Designing a minibinder for a Flavobacterium XRE-family regulator

The target is a DNA-binding transcriptional regulator from Flavobacterium with an XRE-family helix-turn-helix domain. Its binding site spans several helices and the loops beside them, with leucines and isoleucines bordered by polar and charged side chains.

Target sequence: MAVNINNNIKNIRELKNYTQEYVADRLGMTQAGYSKIEKGISKVSLKKLEEIAAVLEVSIQNIIQFESEQYFEKRTKENVSTKSIDYSICQLLKDKIMLLEKLQHKMDLELKTYRDRFGML

Starting binder, 90 residues: SSEKEKKKESKKLEKLIEEGLKDFEKFKKKRKKKKPGEGKQYDALEAFLMIAYLLSIYEKASKIGNNKLQKRVLKIAKEINAYQEKILAQ

In silico complex, binder last:
Amino acid sequence: MAVNINNNIKNIRELKNYTQEYVADRLGMTQAGYSKIEKGISKVSLKKLEEIAAVLEVSIQNIIQFESEQYFEKRTKENVSTKSIDYSICQLLKDKIMLLEKLQHKMDLELKTYRDRFGML
Amino acid sequence: SSEKEKKKESKKLEKLIEEGLKDFEKFKKKRKKKKPGEGKQYDALEAFLMIAYLLSIYEKASKIGNNKLQKRVLKIAKEINAYQEKILAQ
């Protein structure tokens, strides 16, 4: 459910039947360096994402909002600028952050309760 | 996974978190040089990408059970999100 840009890049490359070596060559980087991007070991700046989108022949929005099922149904080649990014996706990340913060708070309370019990024993 | 592998992964994740924080500090410095509203959409998207990446690190920290790294990543992601909201309000 979370947006995973690095994994979306991998999935789109695979759907296009491009190799990592091909994409890396087009980007002017090593295949190992490119592989780190797909594995989430290296972050993707917006500038790098623009370059990757160009090589994969998709828009940045296609990468950001990629879901394999929707990609096939939403077949329109969109060479749209970054100006057309749907800001509602920013709300998804905000909601995810709020959910994770609530989960962290719950975990902190459970750990505190556990430590208090040990201290009484 | 072994405790040695979890310790090695924790060190790797910690380095990625530090790099993410440094990127955010650079991003804020660059943004402060801009007029209000200038490059708003581009910078909001850059912030989005930083948040998305940090949440992927959070997931990795969760898989190895490193709550301390989870807390640190979430704090940074929350800070970037607040900054992104300021950008979008311009």
């Amino acid at each position: 459910m979370a947006v995973n840009i690095n994994n979306n890049i991998k999935n789109i490359r695979e759907l296009k039947n491009y190799t990592q070596e091909y994409v890396a060559d087009r980007l002017g980087m090593t295949q190992a360096g490119y592989s780190k991007i797909e594995k989430g070991i290296s972050k993707v700046s917006l500038k790098k994402l623009e370059e990757i989108a160009a090589v994969l022949e998709v828009s940045i929005q296609n990468i950001i909002q990629f879901e394999s099922e929707q990609y096939f149904e939403k077949r329109t080649k969109e060479n749209v600028s970054t100006k057309s990014i749907d800001y509602s996706i920013c709300q998804l990340l905000k909601d995810k952050i709020m959910l994770l913060e609530k989960l962290q708070h719950k975990m902190d309370l459970e750990l505190k309760t556990y430590r208090d019990r040990f201290g009484m024993l | 996974s072994s405790e040695k592998e979890k310790k090695k992964e924790s060190k790797k994740l910690e380095k990625l978190i530090e790099e993410g924080l440094k990127d955010f500090e650079k991003f804020k410095k660059k943004r402060k040089k801009k007029k209000p509203g200038e490059g708003k959409q581009y910078d909001a998207l850059e912030a989005f990408l930083m948040i998305a990446y940090l949440l992927s690190i959070y997931e990795k920290a969760s898989k190895i059970g490193n709550n301390k790294l989870q807390k640190r990543v979430l704090k940074i992601a929350k800070e970037i999100n607040a900054y992104q909201e300021k950008i979008l309000a311009q």

All structures and binding effects here are model predictions, and experiments might show something different.

At the start, the binder's second helix sets Leu45 and Leu49 against target Leu46, and Phe48 among target Ile64, Ile89, Cys90 and Leu93. Its third helix follows the target helix that carries Ile97, while its first contributes a salt bridge from Asp23 to target Lys43. Each new design is made from the best so far, called the working design, and compared with it.

Does Y42W+E46K+Q70N make this a better or a worse binder? A far worse one, by prediction. In the working design, binder Tyr42 and Glu46 rest against target Leu46, and Glu46 also hydrogen-bonds to its backbone, while binder Gln70 only grazes target Gln104. Lysine cannot accept a hydrogen bond as glutamate does, which may matter, but the variant has no reliable pose and no single mutation can be blamed.

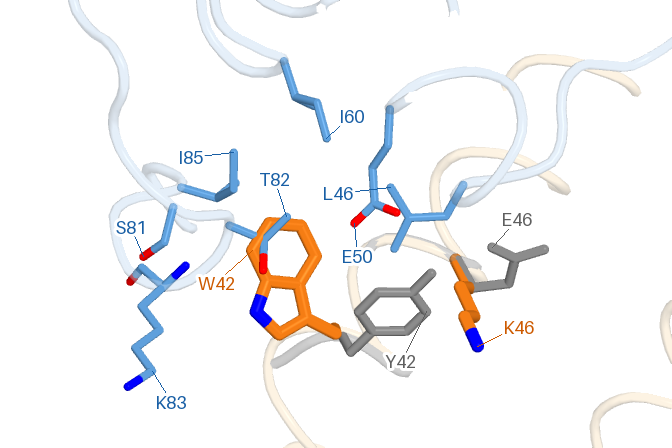
Y42W and E46K laid onto the earlier pose near target Leu46 and Glu50, with old side chains gray, new ones orange and target residues blue. These views use one predicted model apiece and draw its polar contacts as dashes; only those that persist from model to model count as bonds in the text.

What is the predicted consequence of L45I+F48L+Y58F for binding? Decline. Binder Leu45 and Phe48 sit in the hydrophobic middle of the interface, and Tyr58 meets target Leu100. Reshaping or shrinking these second-helix side chains could loosen the fit, though the variant cannot be placed confidently enough to tell.

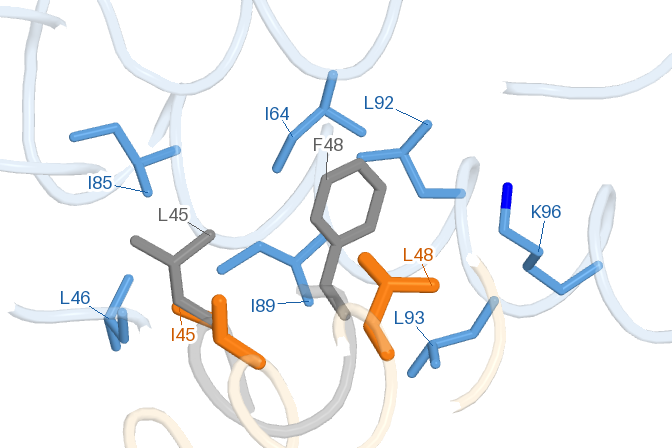
F48L and L45I with target Leu46, Ile64, Ile85, Ile89 and Leu93.

What does L45M+K60E+K78E do to binding? It is predicted to weaken it. The binder adopts a different pose, with Met45 keeping target Leu46 but exchanging Ile85 for the stretch from Leu100 to Met107. Binder residue 60 trades hydrogen bonds to the backbone of target Lys39 and Gly40 for contact with Met1, and residue 78 loses its salt bridge to target Glu101. Repulsion between the glutamates may contribute to the move.

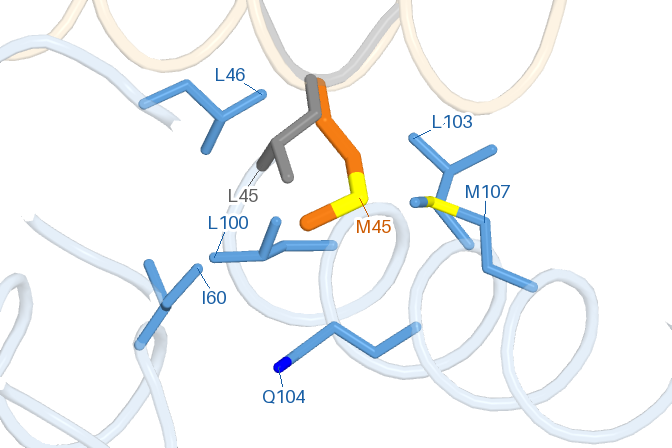
L45M with target Leu46, Leu100 and Met107, the old binder laid onto the new pose.

Does the A52L variant lose affinity for the target? Yes, the predicted loss is large. Binder Ala52, on the second helix, lies just within reach of target Val3, Ile5 and Leu93. A bulky nonpolar side chain may fit this spot poorly, but with no dependable pose for the variant, that remains an inference.

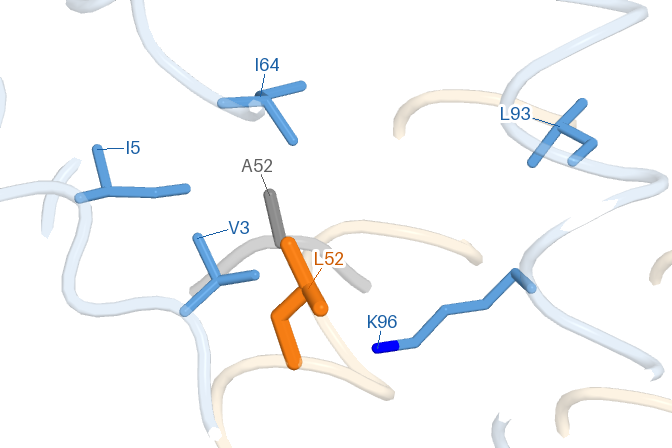
A52L with target Val3, Ile5 and Leu93.

Would A77V hurt the binder's grip on the target? Yes, it is expected to weaken it greatly. Binder Ala77, on the third helix, lies directly against target Ile97. Valine branches close to the backbone and may hold the helices apart, although no trustworthy bound structure emerges to confirm this.

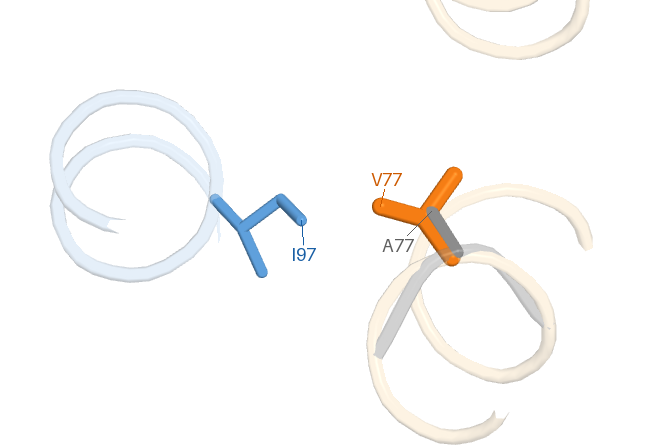
A77V laid onto the earlier pose beside target Ile97.

Does S56N give better affinity than the working design has? Yes, predicted affinity is better. Binder Ser56, on the second helix, has no steady partner, whereas Asn56 reaches target Asn4. The longer polar side chain seems to suit this edge of the site, even though binder Lys60 loses its hydrogen bond to the backbone of target Gly40. S56N is the first mutation carried into the working design.

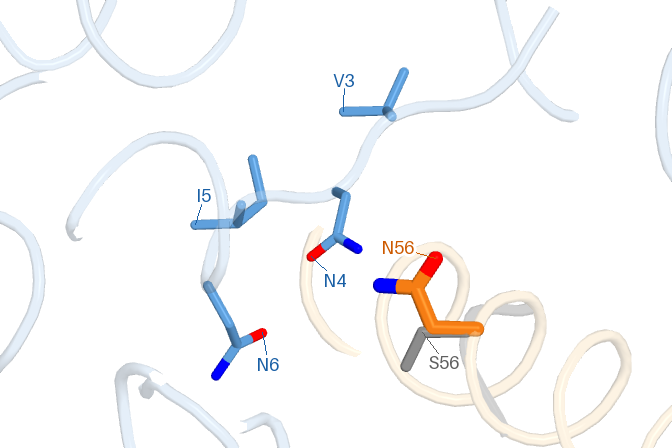
S56N with target Val3, Asn4, Ile5 and Asn6.

Is the binder better or worse with A52N? Better, according to the prediction. Where alanine made only glancing contact, binder Asn52 lies against target Ile5 and hydrogen-bonds to its backbone and to target Asn6. Binder Asn56 now bonds to Asn6 too, while binder Glu46 and Tyr53 lose hydrogen bonds to the backbone of target Leu46 and Gly40. Asparagine is close to leucine in size, so its amide probably explains the contrast, though leucine was tried without Asn56. The working design now carries A52N+S56N.

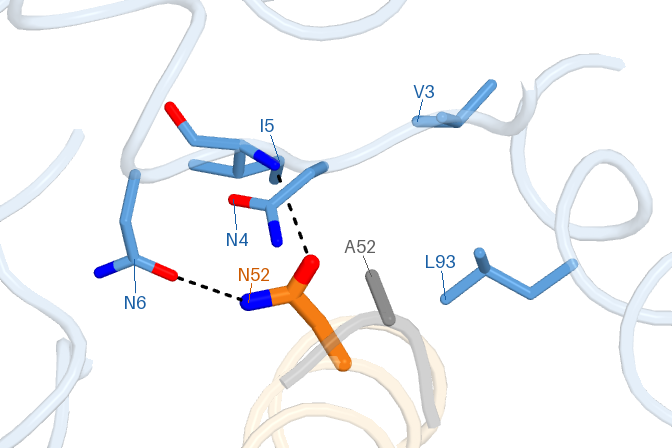
A52N with target Ile5, Asn6 and Leu93.

Which word describes the predicted effect of L55E+E59Y+K78M on binding? Decline. Binder Leu55 had touched target Leu93, Lys96 and Ile97; Glu55 instead pairs with Lys96 and touches Leu100. Binder Tyr59 finds a new contact with target Leu103, but Met78 cannot keep the salt bridge to target Glu101, and the bridge from binder Glu85 to target Lys94 also goes. The losses apparently outweigh the gains.

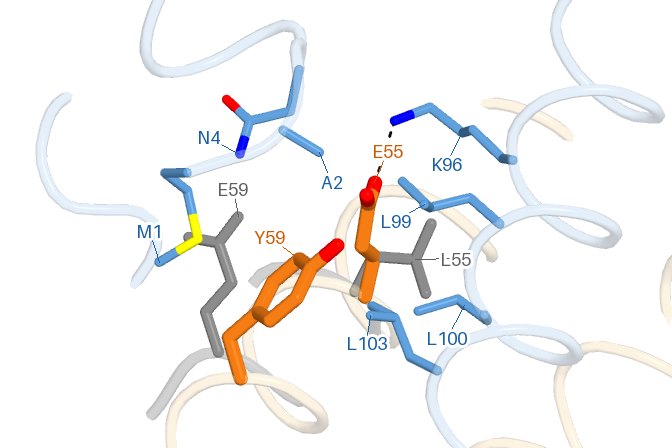
L55E and E59Y with target Lys96, Leu100 and Leu103.

What happens to binding with E46L+Y53D+L74H? It weakens sharply in the model. Binder Leu46 still touches the target's own Leu46, and Asp53 forms a salt bridge with target Lys43. However, His74 gives up leucine's contacts with target Ile97, Leu100 and Glu101, the pose shifts, and binder Asn52 slips from target Ile5 to Val3. Losing a hydrophobic anchor at 74 is a plausible cause, but it is not isolated here.

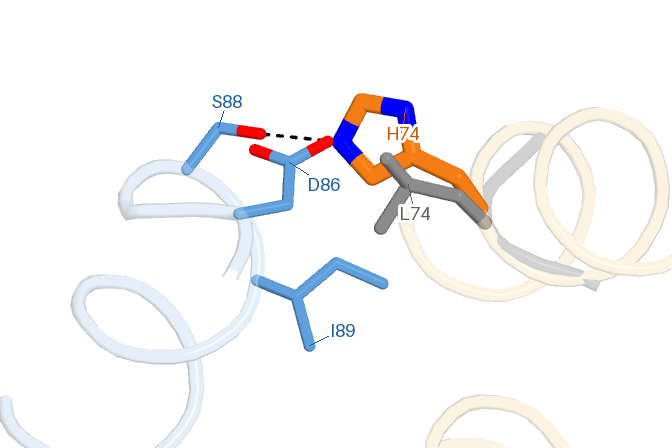
L74H with target Asp86, Ser88 and Ile89, the old binder laid onto the new pose.

Is affinity lost with Q41N+L49V+K78T? Yes, predicted affinity falls steeply. Binder Leu49 had nestled against target Ser45, Leu46 and Leu49, whereas the shorter valine merely brushes Val44 and Leu46. Binder Thr78 loses the link to target Glu101, and Asn41 leaves target Tyr87 for Lys106 and Glu110. The whole pose differs, so the individual effects cannot be separated.

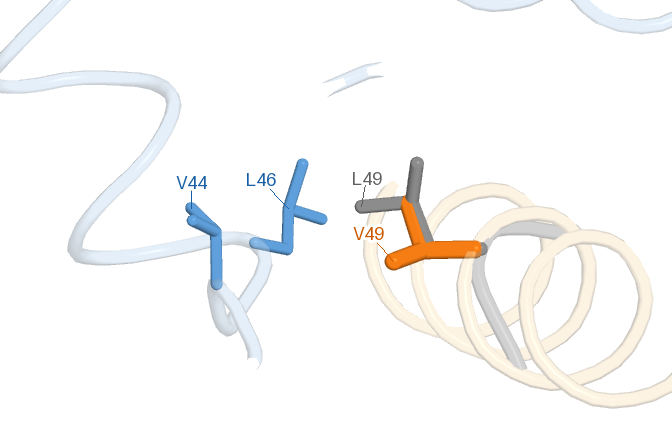
L49V with target Val44 and Leu46, the old binder laid onto the new pose.

Would Q41F loosen the binder's hold? Yes, the modelled hold is much weaker. On the binder's second helix, residue 41 moves from target Tyr87 to Asp86, an unpromising partner for a nonpolar ring. Some contacts form elsewhere, but binder Leu55 loses target Ile97 and Asn56 loses a hydrogen bond to target Asn4. These changes only partly explain so large a drop.

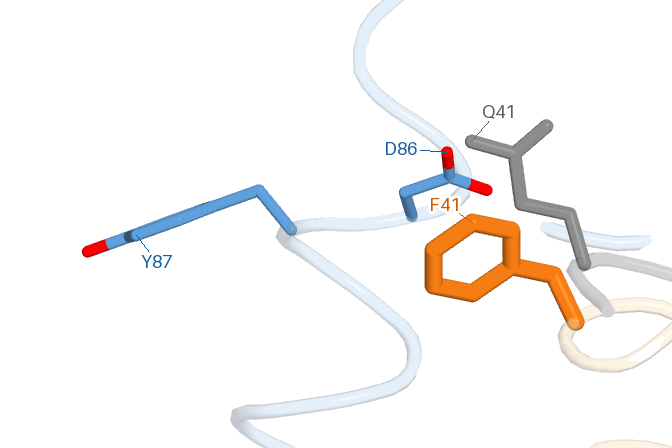
Q41F with target Asp86 and Tyr87.

Does Y42R+K60R+N67Q bring better affinity than the working design has? Yes, computed affinity improves. Binder Arg42 keeps tyrosine's contact with target Leu46 and adds a salt bridge to Glu50, a natural use of a long chain with a charged tip. Binder Gln67 settles against target Met107, where Asn67 had only skimmed Asp108, and residue 60 stays marginal. The credit cannot be divided from this design alone, and all three mutations join the working design.

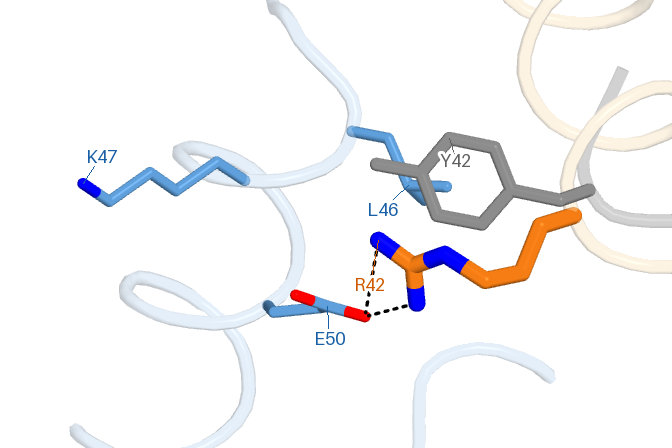
Y42R with target Leu46, Lys47 and Glu50.

Does L45R make a better or a worse binder? Neither; it is predicted to stay comparable. Binder Arg45 keeps target Leu46 and swaps contact with Ile85 for a salt bridge to Asp86, while binder Leu88 lets go of target Tyr87. Gain and loss seem to cancel, and the working design keeps Leu45.

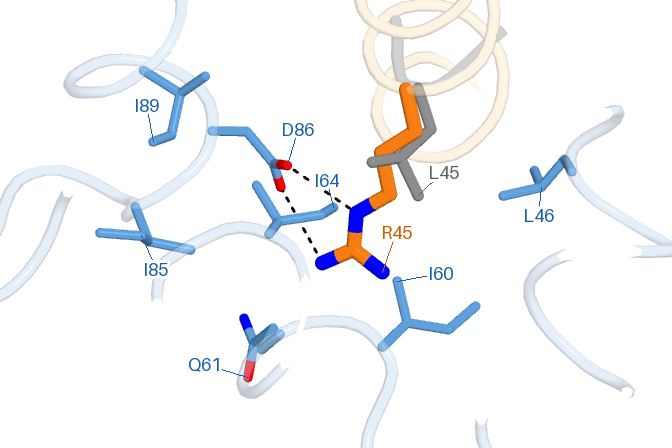
L45R with target Leu46, Ile85 and Asp86.

What effect on binding is predicted for Q41E? None. Binder Gln41 now rests against target Ser84, and Glu41 only skims nearby Thr82, Lys83 and Ile85. This position appears to accept a polar side chain of similar shape far more readily than phenylalanine. Gln41 stays.

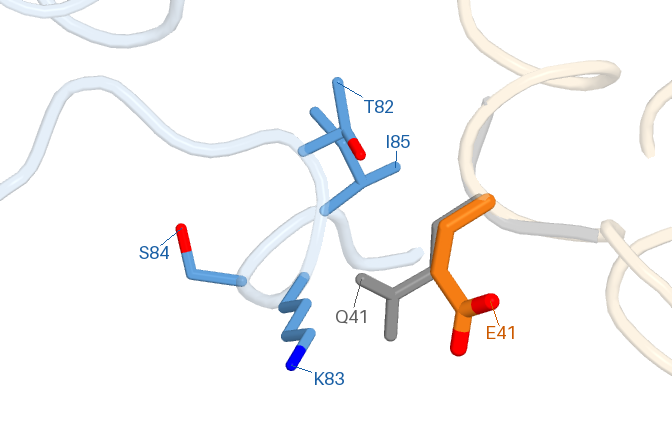
Q41E with target Thr82, Lys83, Ser84 and Ile85.

What does D23E do to binding? Nothing notable; predicted binding holds steady. Either acid on the binder's first helix forms the salt bridge with target Lys43, and the longer glutamate also lies against that lysine. The extra reach seems to add little, so Asp23 remains.

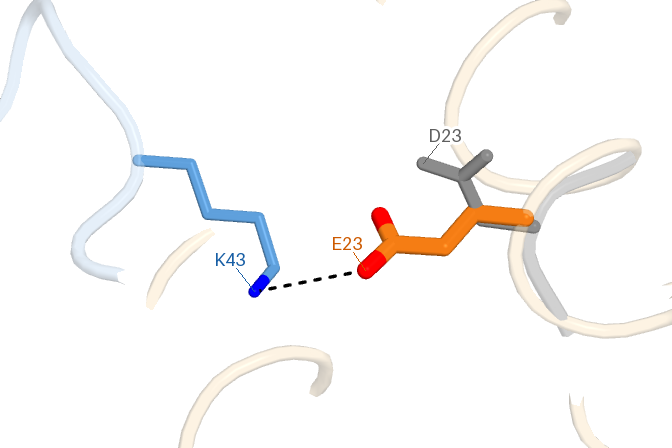
D23E with target Lys43.

Does the R42H variant lose affinity? Yes, a loss is predicted. Binder His42 still touches target Leu46, but histidine is shorter than arginine and mostly uncharged, and the salt bridge to target Glu50 disappears. This single mutation suggests that the bridge matters, although other contacts change too, including loss of the bond from binder Asn56 to target Asn4.

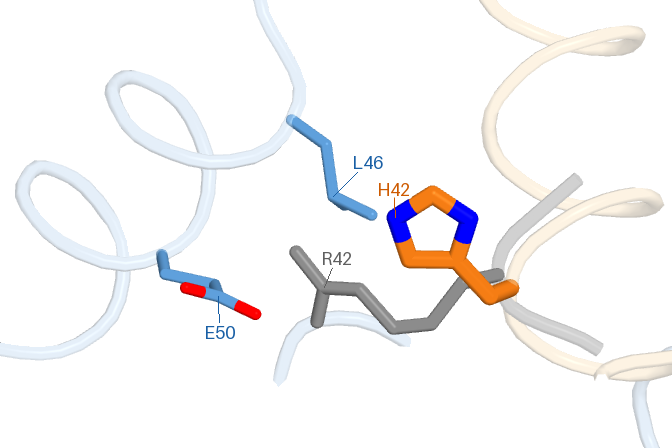
R42H with target Leu46 and Glu50.

Would L55D hurt the binder's grip? No, binding is expected to hold steady. Binder Leu55 lies against target Lys96 and Ile97; Asp55 gives up Ile97 but forms a salt bridge with Lys96. Charge pairing plausibly makes up for the lost hydrophobic contact. With no clear gain, Leu55 is kept.

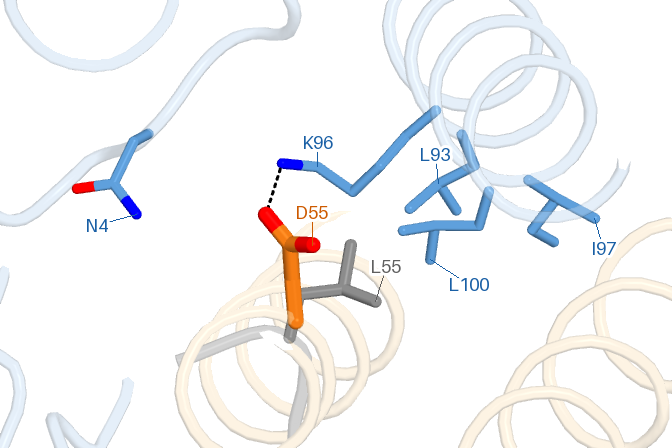
L55D with target Leu93, Lys96 and Ile97.

Does R42A+E46I+A77S offer better affinity than the working design? No, predicted affinity is far poorer. Binder Ala42 cannot form arginine's bridge to target Glu50, Ile46 brings a branched side chain beside target Leu46, and Ser77 puts a hydroxyl where alanine met target Ile97. Any of these could cost binding, and the variant has no reliable pose to distinguish them.

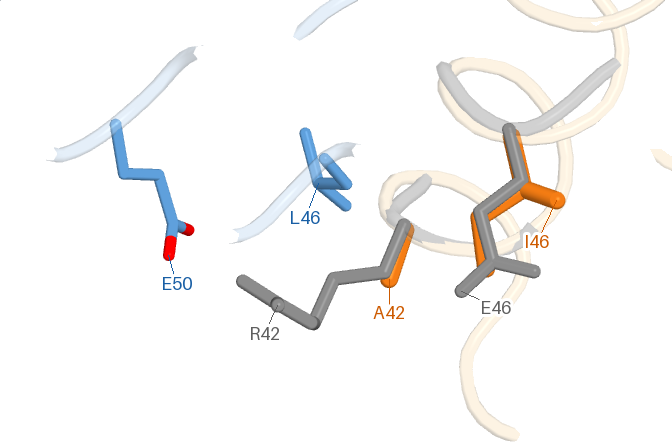
R42A and E46I laid onto the earlier pose near target Leu46 and Glu50.

Is the binder better or worse with D23E+E46G+L74K? Far worse, by prediction. Binder Glu23 keeps the bridge to target Lys43 and is neutral alone, which points to the other mutations. Binder Gly46 loses contact with target Leu46 and may destabilize its own helix. Binder Lys74 leaves the patch of target Ile97, Leu100 and Glu101, scarcely reaching Gln104, and the bridge from binder Lys71 to target Asp108 breaks.

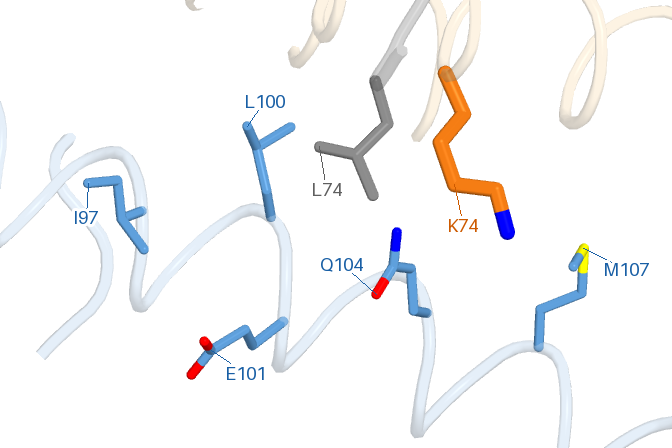
L74K with target Ile97, Leu100, Glu101 and Gln104.

The best design overall carries Y42R+A52N+S56N+K60R+N67Q. It is predicted to bind far better than the starting design, and its interface is modelled with confidence.

Final sequence: SSEKEKKKESKKLEKLIEEGLKDFEKFKKKRKKKKPGEGKQRDALEAFLMINYLLNIYERASKIGNQKLQKRVLKIAKEINAYQEKILAQ

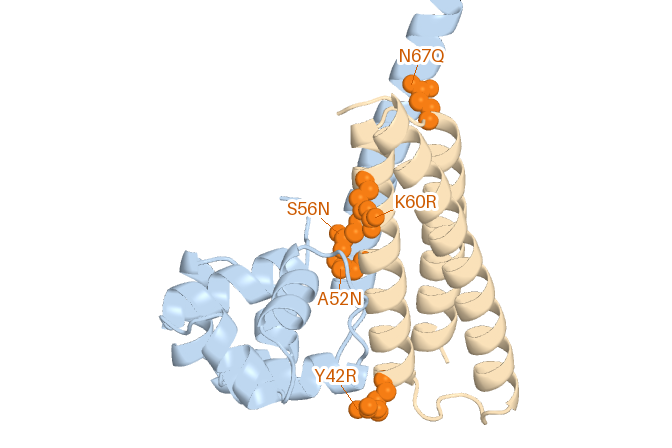
The final complex, with the target pale blue, the binder pale orange and the side chains that differ from the start as orange spheres.

What, then, does this target want from a binder? The predictions favor a closely fitted hydrophobic middle. Binder Phe48 sits among target Ile5, Ile64, Ile89 and Leu93, binder Leu49 meets target Leu46, and binder Leu74 and a small Ala77 cover target Ile97. Of these positions only 77 is tested alone, so the case for the others rests on contacts and combined mutations.

Around that middle, the predictions favor matched polar partners. Asparagines at binder positions 52 and 56 hydrogen-bond to the target's Asn4 to Asn6 stretch, and each improves predicted binding as a single mutation. Binder Arg42 serves both target Leu46 and Glu50. The best design also keeps salt bridges from binder Asp23, Lys71, Lys78 and Glu85 to target Lys43, Asp108, Glu101 and Lys94, respectively. There is room for glutamate at binder position 23 or 41, and for arginine at 45 or aspartate at 55, where an opposite charge lies close by.

The predictions argue against giving the binder Leu52, Val77, Phe41 or His42. Less directly, they disfavor shrinking its Phe48 or Leu49 and replacing its Glu46, Leu74 or Lys78, since every combination that does so is predicted to bind worse.